# Nanobody swaps against a demethylmenaquinone methyltransferase family protein

This site asks a binder to cover nonpolar side chains while accommodating charges of both signs. On the target, a demethylmenaquinone methyltransferase family protein, helices and neighboring loops set aromatic and aliphatic groups among lysines and carboxylates. All structures and binding effects described here are computed, not measured.

Target sequence: MAPLVPKQLSTKEVIKFLSAYTACDVSDALNQQGIVHGGLIPNLVNRSPVLNQASAVGKAYTVLYALKSDPRPAVKQSYIDEVPEDAIVVLGLPLELQLATAPYQRVTNALYGGLMSTRARYRKANGSVILGNIRDLDEHNELKYPVWSYGVGTTANGPVAKVVGINVPLEIKVTSSDPKKDEEILKINPGDYIVADKNGVVKIEDNEKLGEVLDYIPKRVEADTNVSKDIKDGKPAAESQKYWRGKI

Starting nanobody: EVQLVESGGGLVQPGGSLRLSCAASGFLFKYYVMSWVRQAPGKGLEWVATILPNPSVADYVDSVQGRFTISRDNAKKSLYLQMNSLRAEDTAVYYCARVKASLYFTAESIDKRGQGTLVTVSS

Folding the sequences together gives this model.
């Protein structure tokens, strides 16, 4: 009589599970794990406003751009031709090009455009997150391919920038809630789960704590749904929140 | 109060079919991973099938693959198990279960379960 062996969710199963929830729901679960900023990758705006479901979940496929003057050699292969299925493409700049906390950075040229979204969609990536400017807004929307970015810019990056890393960690300067710190460094690792919607973009590390995050999400959504019902029935918000959240 | 109530069990001949139902209440059914587990006479619990909140994603123990189909109706807060080509070894009490997403292939994953419905496959 052989016992059942525990099975962890596959990448596709995690993506499908997370797709049932909002980025805010995920942040609440990460807060419960002591991650104060809830995994938020800040200052990113959905650039696909015509999509009814501007929502995407996938694993980070990270790409590091740098100025052409950077001593690191340019990567020889086109990053976009190597994007895996179910990826979220994440483009960023190194810390030395970040003038202050996000979204302030040195490169005004678009890091990403319509041809990259065309190729990413062909390769069945689930969306793209650009820590910088993008161009060709209509093309992304016509493709029904979701993109988040700091901003927009009309001009291609080729004259000023090159790719220096694929599937390497990205680091960004973000503001800190600790009044003793001017900034913090947020790290986005290859293979992090990315949950993106109209509320913004959240990362979840694919580590031993993932199961606890996933198990918490439905319980918290349920608790807060009951709080909402109580408030609509005229009950005080503070008492309702304490009661229902305390039962998790 | 979380409640799961199974129905649809009974006596059936080998090769026959049954459809089990589970009515869920007291929780937001659509957000939870749900499973069927079973317990044959004198044996431990055995995982049968699991379905994610996204109903298109389901998985089965090898012995029932191709014969059983798990489904859910999130609007009706209902879980189903269509059992075809039944065999004597399928005889068991079948339980509807709310399960942990992280470990749904095991009896250890059971967060809540119902009282069960008996399926007997016999001539």
């Amino acid at each position: 009589m052989a016992p059942l062996v525990p099975k962890q969710l596959s990448t596709k199963e995690v993506i499908k599970f997370l797709s049932a929830y909002t980025a805010c729901d995920v942040s609440d679960a990460l807060n419960q794990q002591g991650i104060v900023h809830g995994g938020l990758i800040p200052n990113l705006v959905n650039r696909s406003p015509v999509l009814n479901q501007a929502s995407a979940v996938g694993k980070a496929y990270t790409v590091l751009y740098a100025l052409k003057s950077d001593p690191r050699p340019a990567v020889k292969q086109s990053y976009i031709d190597e994007v895996p299925e179910d990826a979220i493409v994440v483009l960023g700049l190194p810390l030395e090009l970040q003038l202050a906390t996000a979204p302030y950075q040195r490169v005004t040229n678009a890091l990403y455009g319509g041809l990259m979204s065309t190729r990413a969609r062909y390769r069945k990536a689930n969306g793209s997150v650009i820590l910088g400017n993008i161009r060709d807004l209509d093309e992304h929307n016509e493709l029904k391919y979701p993109v988040w970015s700091y901003g927009v810019g009309t001009t291609a990056n080729g004259p000023v920038a090159k790719v220096v890393g694929i599937n390497v960690p990205l680091e960004i300067k973000v503001t800190s809630s600790d009044p003793k710190k001017d900034e913090e460094i947020l790290k986005i690792n290859p293979g992090d789960y990315i949950v993106a919607d109209k509320n913004g973009v959240v990362k979840i590390e694919d580590n031993e704590k993932l199961g606890e995050v996933l198990d918490y999400i439905p319980k918290r959504v349920e608790a807060d749904t009951n709080v909402s019902k109580d408030i609509k029935d005229g009950k005080p918000a503070a008492e309702s929140q304490k009661y229902w959240r305390g039962k998790i | 109060e979380v409640q799961l109530v199974e129905s649809g069990g009974g006596l059936v001949q080998p090769g026959g079919s049954l459809r089990l139902s589970c009515a869920a209440s007291g929780f937001l059914f659509k957000y939870y991973v749900m499973s069927w587990v079973r317990q044959a006479p004198g044996k431990g619990l055995e995982w049968v099938a699991t379905i994610l909140p996204n109903p298109s994603v389901a998985d089965y123990v090898d012995s029932v693959q191709g014969r059983f189909t798990i489904s859910r109706d999130n609007a009706k807060k209902s879980l189903y198990l269509q059992m075809n080509s039944l065999r004597a070894e399928d005889t068991a009490v079948y339980y509807c279960a709310r399960v942990k997403a992280s470990l749904y292939f095991t009896a250890e994953s059971i967060d809540k379960r119902g009282q069960g419905t008996l399926v007997t496959v016999s001539s």

Numbering is sequential along each chain and follows no antibody scheme. The starting nanobody is the first running best.

## 1. Asn54Leu/Val57Ile

Asn54Leu/Val57Ile is a large predicted loss for binding. In the binder's CDR2, Asn54 grazes target Lys16 and Val57 rests against it. Both swaps add nonpolar bulk, but the variant cannot be placed reliably on the target, so the cause is unclear.

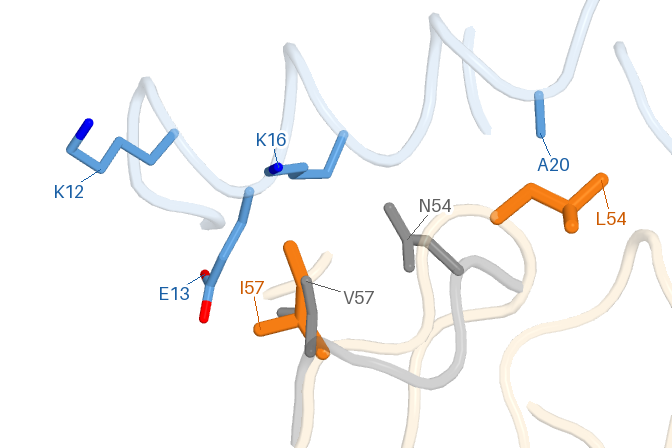
Asn54Leu/Val57Ile laid onto the earlier pose, with old side chains gray, new ones orange, and target Lys12, Glu13, Lys16 and Ala20 blue. Dashes in these pictures mark polar contacts in a single prediction; the text counts only contacts that most of the models share.

## 2. Phe27Tyr/Tyr31Arg

Under Phe27Tyr/Tyr31Arg, modelled binding is far worse. In CDR1, Phe27 only brushes target Glu222, while Tyr31 lies against target Tyr21 and Val221 and makes a backbone hydrogen bond to the former. The variant has no trustworthy pose, and neither swap can be singled out.

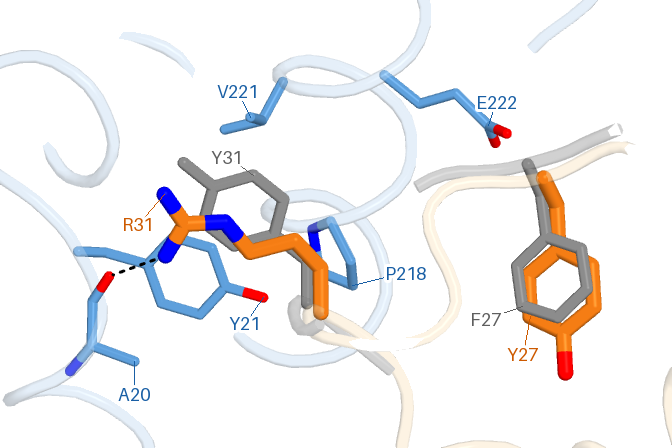
Phe27Tyr/Tyr31Arg with target Ala20, Tyr21, Pro218, Val221 and Glu222.

## 3. Asp111Glu

The binder with Asp111Glu is expected to bind more avidly than the running best. Asp111 in CDR3 scarcely reaches target Lys219, whereas glutamate forms a salt bridge with it. The extra methylene probably brings the charge within range. This swap is carried forward.

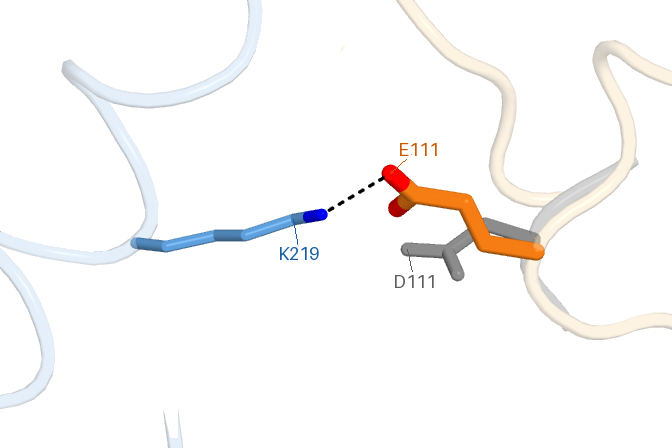
Asp111Glu with target Lys219.

## 4. Leu28Thr

With Leu28Thr, predicted binding goes down. Leu28 in CDR1 contacts target Glu222 and Thr225. Threonine keeps the packing and backbone hydrogen bond at Glu222 and adds a hydrogen bond there, but leaves Thr225. The polar gain apparently does not repay the loss of leucine's larger nonpolar surface.

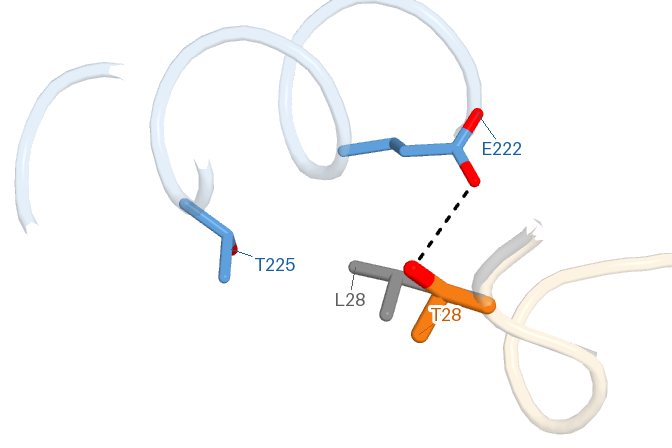
Leu28Thr with target Glu222 and Thr225.

## 5. Asn54Tyr/Leu103Gln

Asn54Tyr/Leu103Gln is a large loss for computed binding. Binder position 54 trades a glancing touch on target Lys16 for packing against Ala20. In CDR3, Leu103 sits against target Pro6, while glutamine only skims Pro6 and Lys7. Losing that nonpolar contact may matter, though the swaps are not separated.

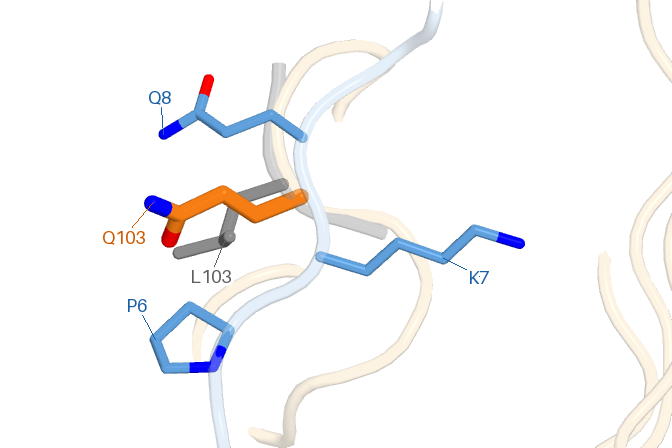
Leu103Gln with target Pro6, Lys7 and Gln8.

## 6. Leu28Thr/Tyr32Arg

Under Leu28Thr/Tyr32Arg, predicted binding is worse. Tyr32 in CDR1 spans target Pro218, Lys219 and Glu222, hydrogen bonding to the last. Arginine keeps Pro218 and forms a salt bridge with Glu222, but gives up Lys219. Binder Thr28 retains only its backbone hydrogen bond to Glu222. Since Leu28Thr is unfavorable alone, arginine's own effect is uncertain.

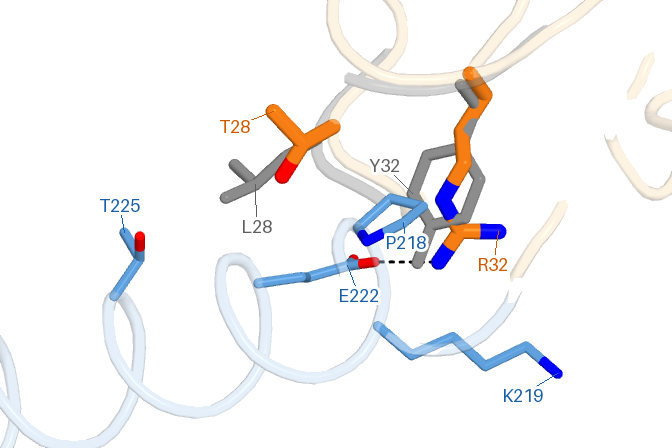
Leu28Thr/Tyr32Arg with target Pro218, Lys219, Glu222 and Thr225.

## 7. Tyr31Lys/Ala101Val

The binder with Tyr31Lys/Ala101Val is predicted to bind more avidly than the running best. Lys31 preserves the contacts with target Tyr21 and Val221 and adds a hydrogen bond to the backbone of target Ala20. Val101 in CDR3 keeps alanine's contacts with target Phe17 and Asp215 and also reaches Leu214, plausibly filling nonpolar space.

Elsewhere, binder Leu52 and Tyr104 gain packing against target Lys16 and Glu13 respectively, while binder Leu28 and Pro53 lose theirs against Thr225 and Phe17. Either swap could supply the benefit, and both are kept.

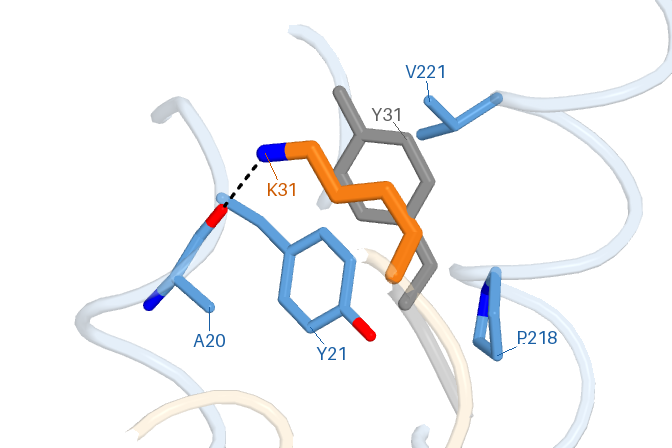
Tyr31Lys with target Ala20, Tyr21, Pro218 and Val221.

## 8. Tyr104Arg

With Tyr104Arg, modelled binding drops sharply. Tyr104 in CDR3 lies against target Leu9 and Glu13 and hydrogen bonds to that glutamate. Arginine replaces all this with a salt bridge to Glu13, suggesting that charge pairing cannot substitute for the ring's fit.

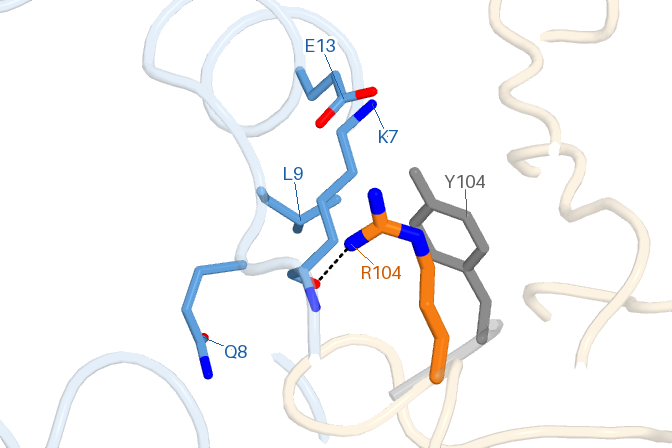
Tyr104Arg with target Lys7, Gln8, Leu9 and Glu13.

## 9. Tyr104His

Tyr104His is a heavy predicted loss for binding. Histidine abandons target Leu9 and Glu13 for Pro6. Binder Phe105 picks up target Leu4, but binder Leu52 leaves Lys16 and Phe17, and binder Ser102 loses its backbone hydrogen bond to Asp215. The smaller ring seems unable to reproduce tyrosine's combination of reach, packing and hydrogen bonding.

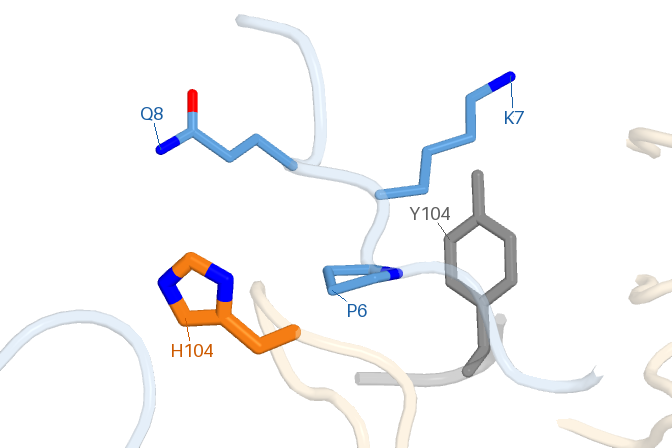
Tyr104His with target Pro6, Lys7 and Gln8, the old binder laid onto the new pose.

## 10. Leu28Asn/Arg98Tyr

Under Leu28Asn/Arg98Tyr, computed binding is much worse. Beforehand, Leu28 meets target Glu222 through packing and a backbone hydrogen bond, and Arg98 in CDR3 lightly touches the same residue. The swaps remove an aliphatic side chain and a positive charge near that carboxylate, but no dependable pose shows what follows.

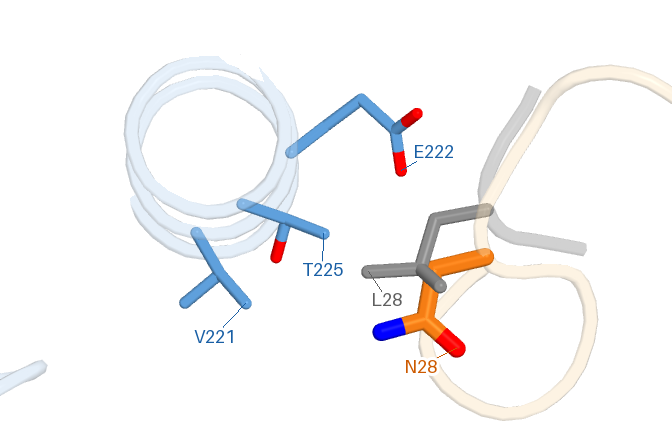
Leu28Asn with target Val221, Glu222 and Thr225.

## 11. Phe27Tyr/Ser102Tyr

The binder with Phe27Tyr/Ser102Tyr is expected to bind far less avidly than the running best. Position 27 still just brushes target Glu222. Ser102 in CDR3 sits against target Gly211 and hydrogen bonds to Asp215 through backbone and side chain. Tyrosine loses those bonds, makes one to target Gln8, and spreads over Gln8, Leu9, Val14, Leu210, Gly211 and Leu214.

Other packing appears too, although binder Tyr104 stops resting on target Glu13. The added contact may fail to replace serine's hydrogen bonds, but Phe27Tyr could also contribute.

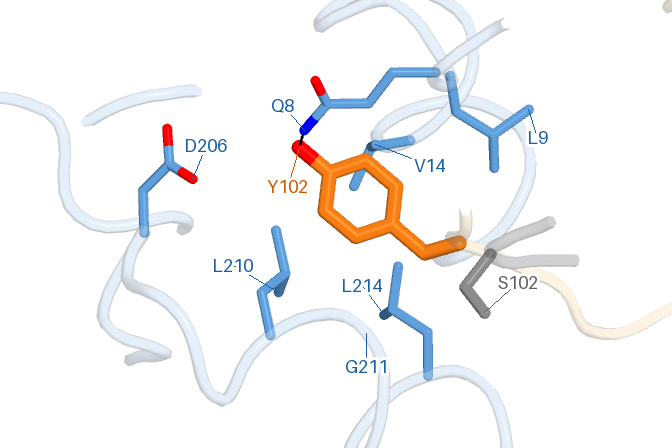
Ser102Tyr with target Gln8, Leu9, Val14, Leu210, Gly211 and Leu214.

## 12. Ala58Thr/Ser109Gly

With Ala58Thr/Ser109Gly, predicted binding goes up. Neither position 58 in CDR2 nor 109 in CDR3 holds a lasting contact with the target, before or after. Binder Tyr104 gains packing against target Lys7, and binder Phe105 against Gln8. A shift in loop shape is possible, but direct contacts do not explain the gain. Both swaps are carried forward.

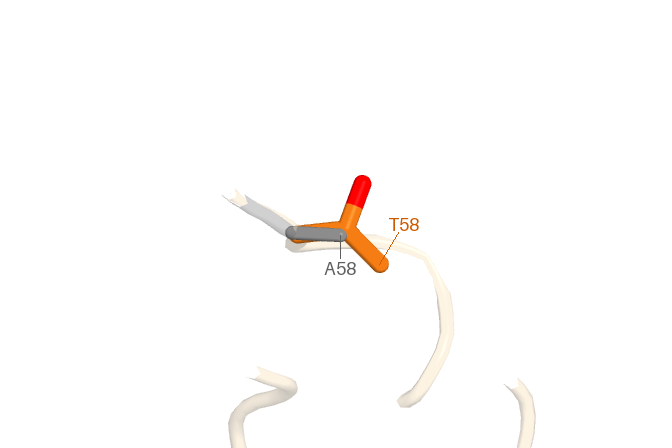
Ala58Thr, with no target residue near enough to draw.

## 13. Tyr32Gly

Tyr32Gly is a large loss for modelled binding. Glycine gives up all of tyrosine's contacts with target Pro218, Lys219 and Glu222, and binder Lys31, Leu52 and Phe105 also lose some packing. A new salt bridge from binder Arg98 to target Glu222 does not compensate. The ring probably both covers this helix and steadies the wider interface.

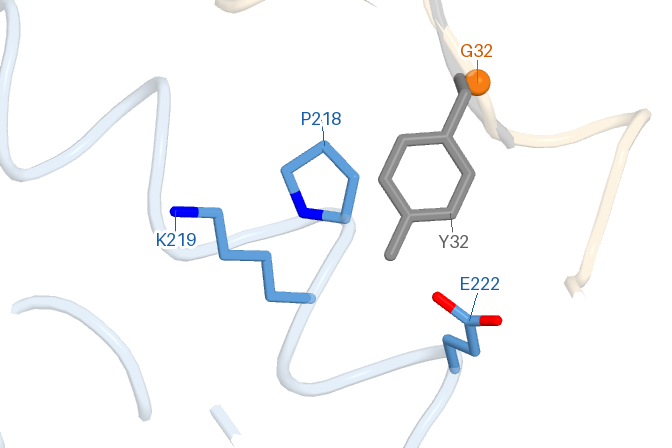
Tyr32Gly with target Pro218, Lys219 and Glu222.

## 14. Pro53Met/Asp59Tyr

Under Pro53Met/Asp59Tyr, predicted binding is far worse. In CDR2, Pro53 skims target Phe17, Ala20 and Tyr21, while Asp59 forms a salt bridge with target Lys7 despite lying near the like-charged Glu13. Losing that bridge or proline's rigidity could be costly, but the variant's pose is too uncertain to tell.

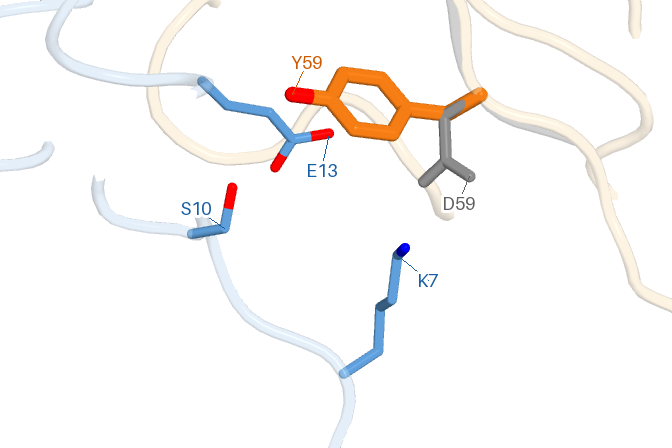
Asp59Tyr laid onto the earlier pose, with target Lys7, Ser10 and Glu13.

## 15. Leu28Val/Arg98His

The binder with Leu28Val/Arg98His is predicted to bind less avidly than the running best. Val28 keeps its hold on target Glu222 but exchanges Val221 for Thr225, and His98 lacks arginine's faint contact with Glu222. Binder Lys31 leaves target Val221, while binder Tyr32 loses its Lys219 packing and Glu222 hydrogen bond. CDR1 appears to loosen, through either swap or both.

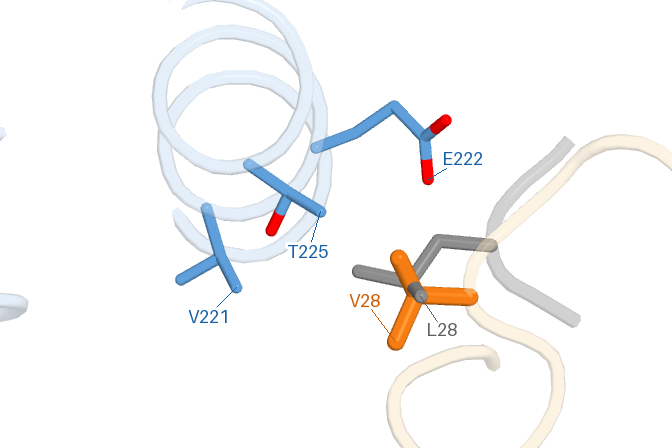
Leu28Val with target Val221, Glu222 and Thr225.

## The resulting design and what the target favors

The overall best is variant 12, which carries Tyr31Lys/Ala58Thr/Ala101Val/Ser109Gly/Asp111Glu. It is predicted to bind far better than the start, with a confidently modelled interface.

Final sequence: EVQLVESGGGLVQPGGSLRLSCAASGFLFKKYVMSWVRQAPGKGLEWVATILPNPSVTDYVDSVQGRFTISRDNAKKSLYLQMNSLRAEDTAVYYCARVKVSLYFTAEGIEKRGQGTLVTVSS

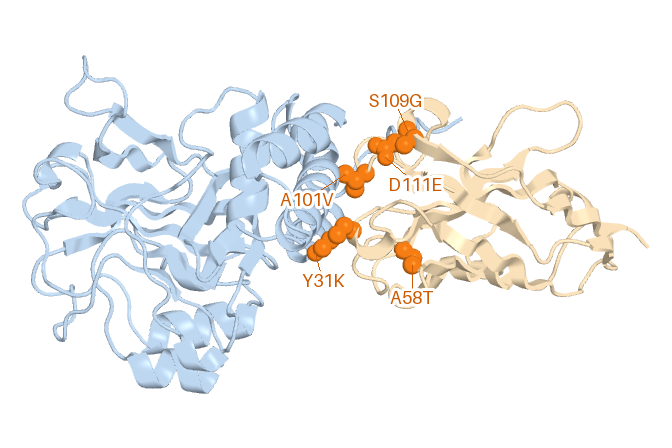
The final complex, with the target pale blue, the binder pale orange, and side chains that differ from the start as orange spheres.

The predictions most clearly favor tyrosine at binder positions 32 and 104, each combining packing with a hydrogen bond to a target glutamate, Glu222 and Glu13 respectively. They also favor leucine at 28 and a glutamate at 111 long enough to pair with target Lys219.

Paired swaps give less direct support to binder Lys31 beside target Ala20 and Tyr21, Val101 against target Phe17 and Leu214, a small hydrogen-bonding Ser102 at target Asp215, and Asp59 opposite target Lys7. Binder Thr58 and Gly109 are favored as a pair.

The predictions argue against replacing either anchoring tyrosine, shortening Leu28 or, more tentatively, adding bulk at 102 or the target-facing positions of CDR2. In these models, a new salt bridge is welcome when it adds to the interface, but does not make up for lost packing and hydrogen bonds.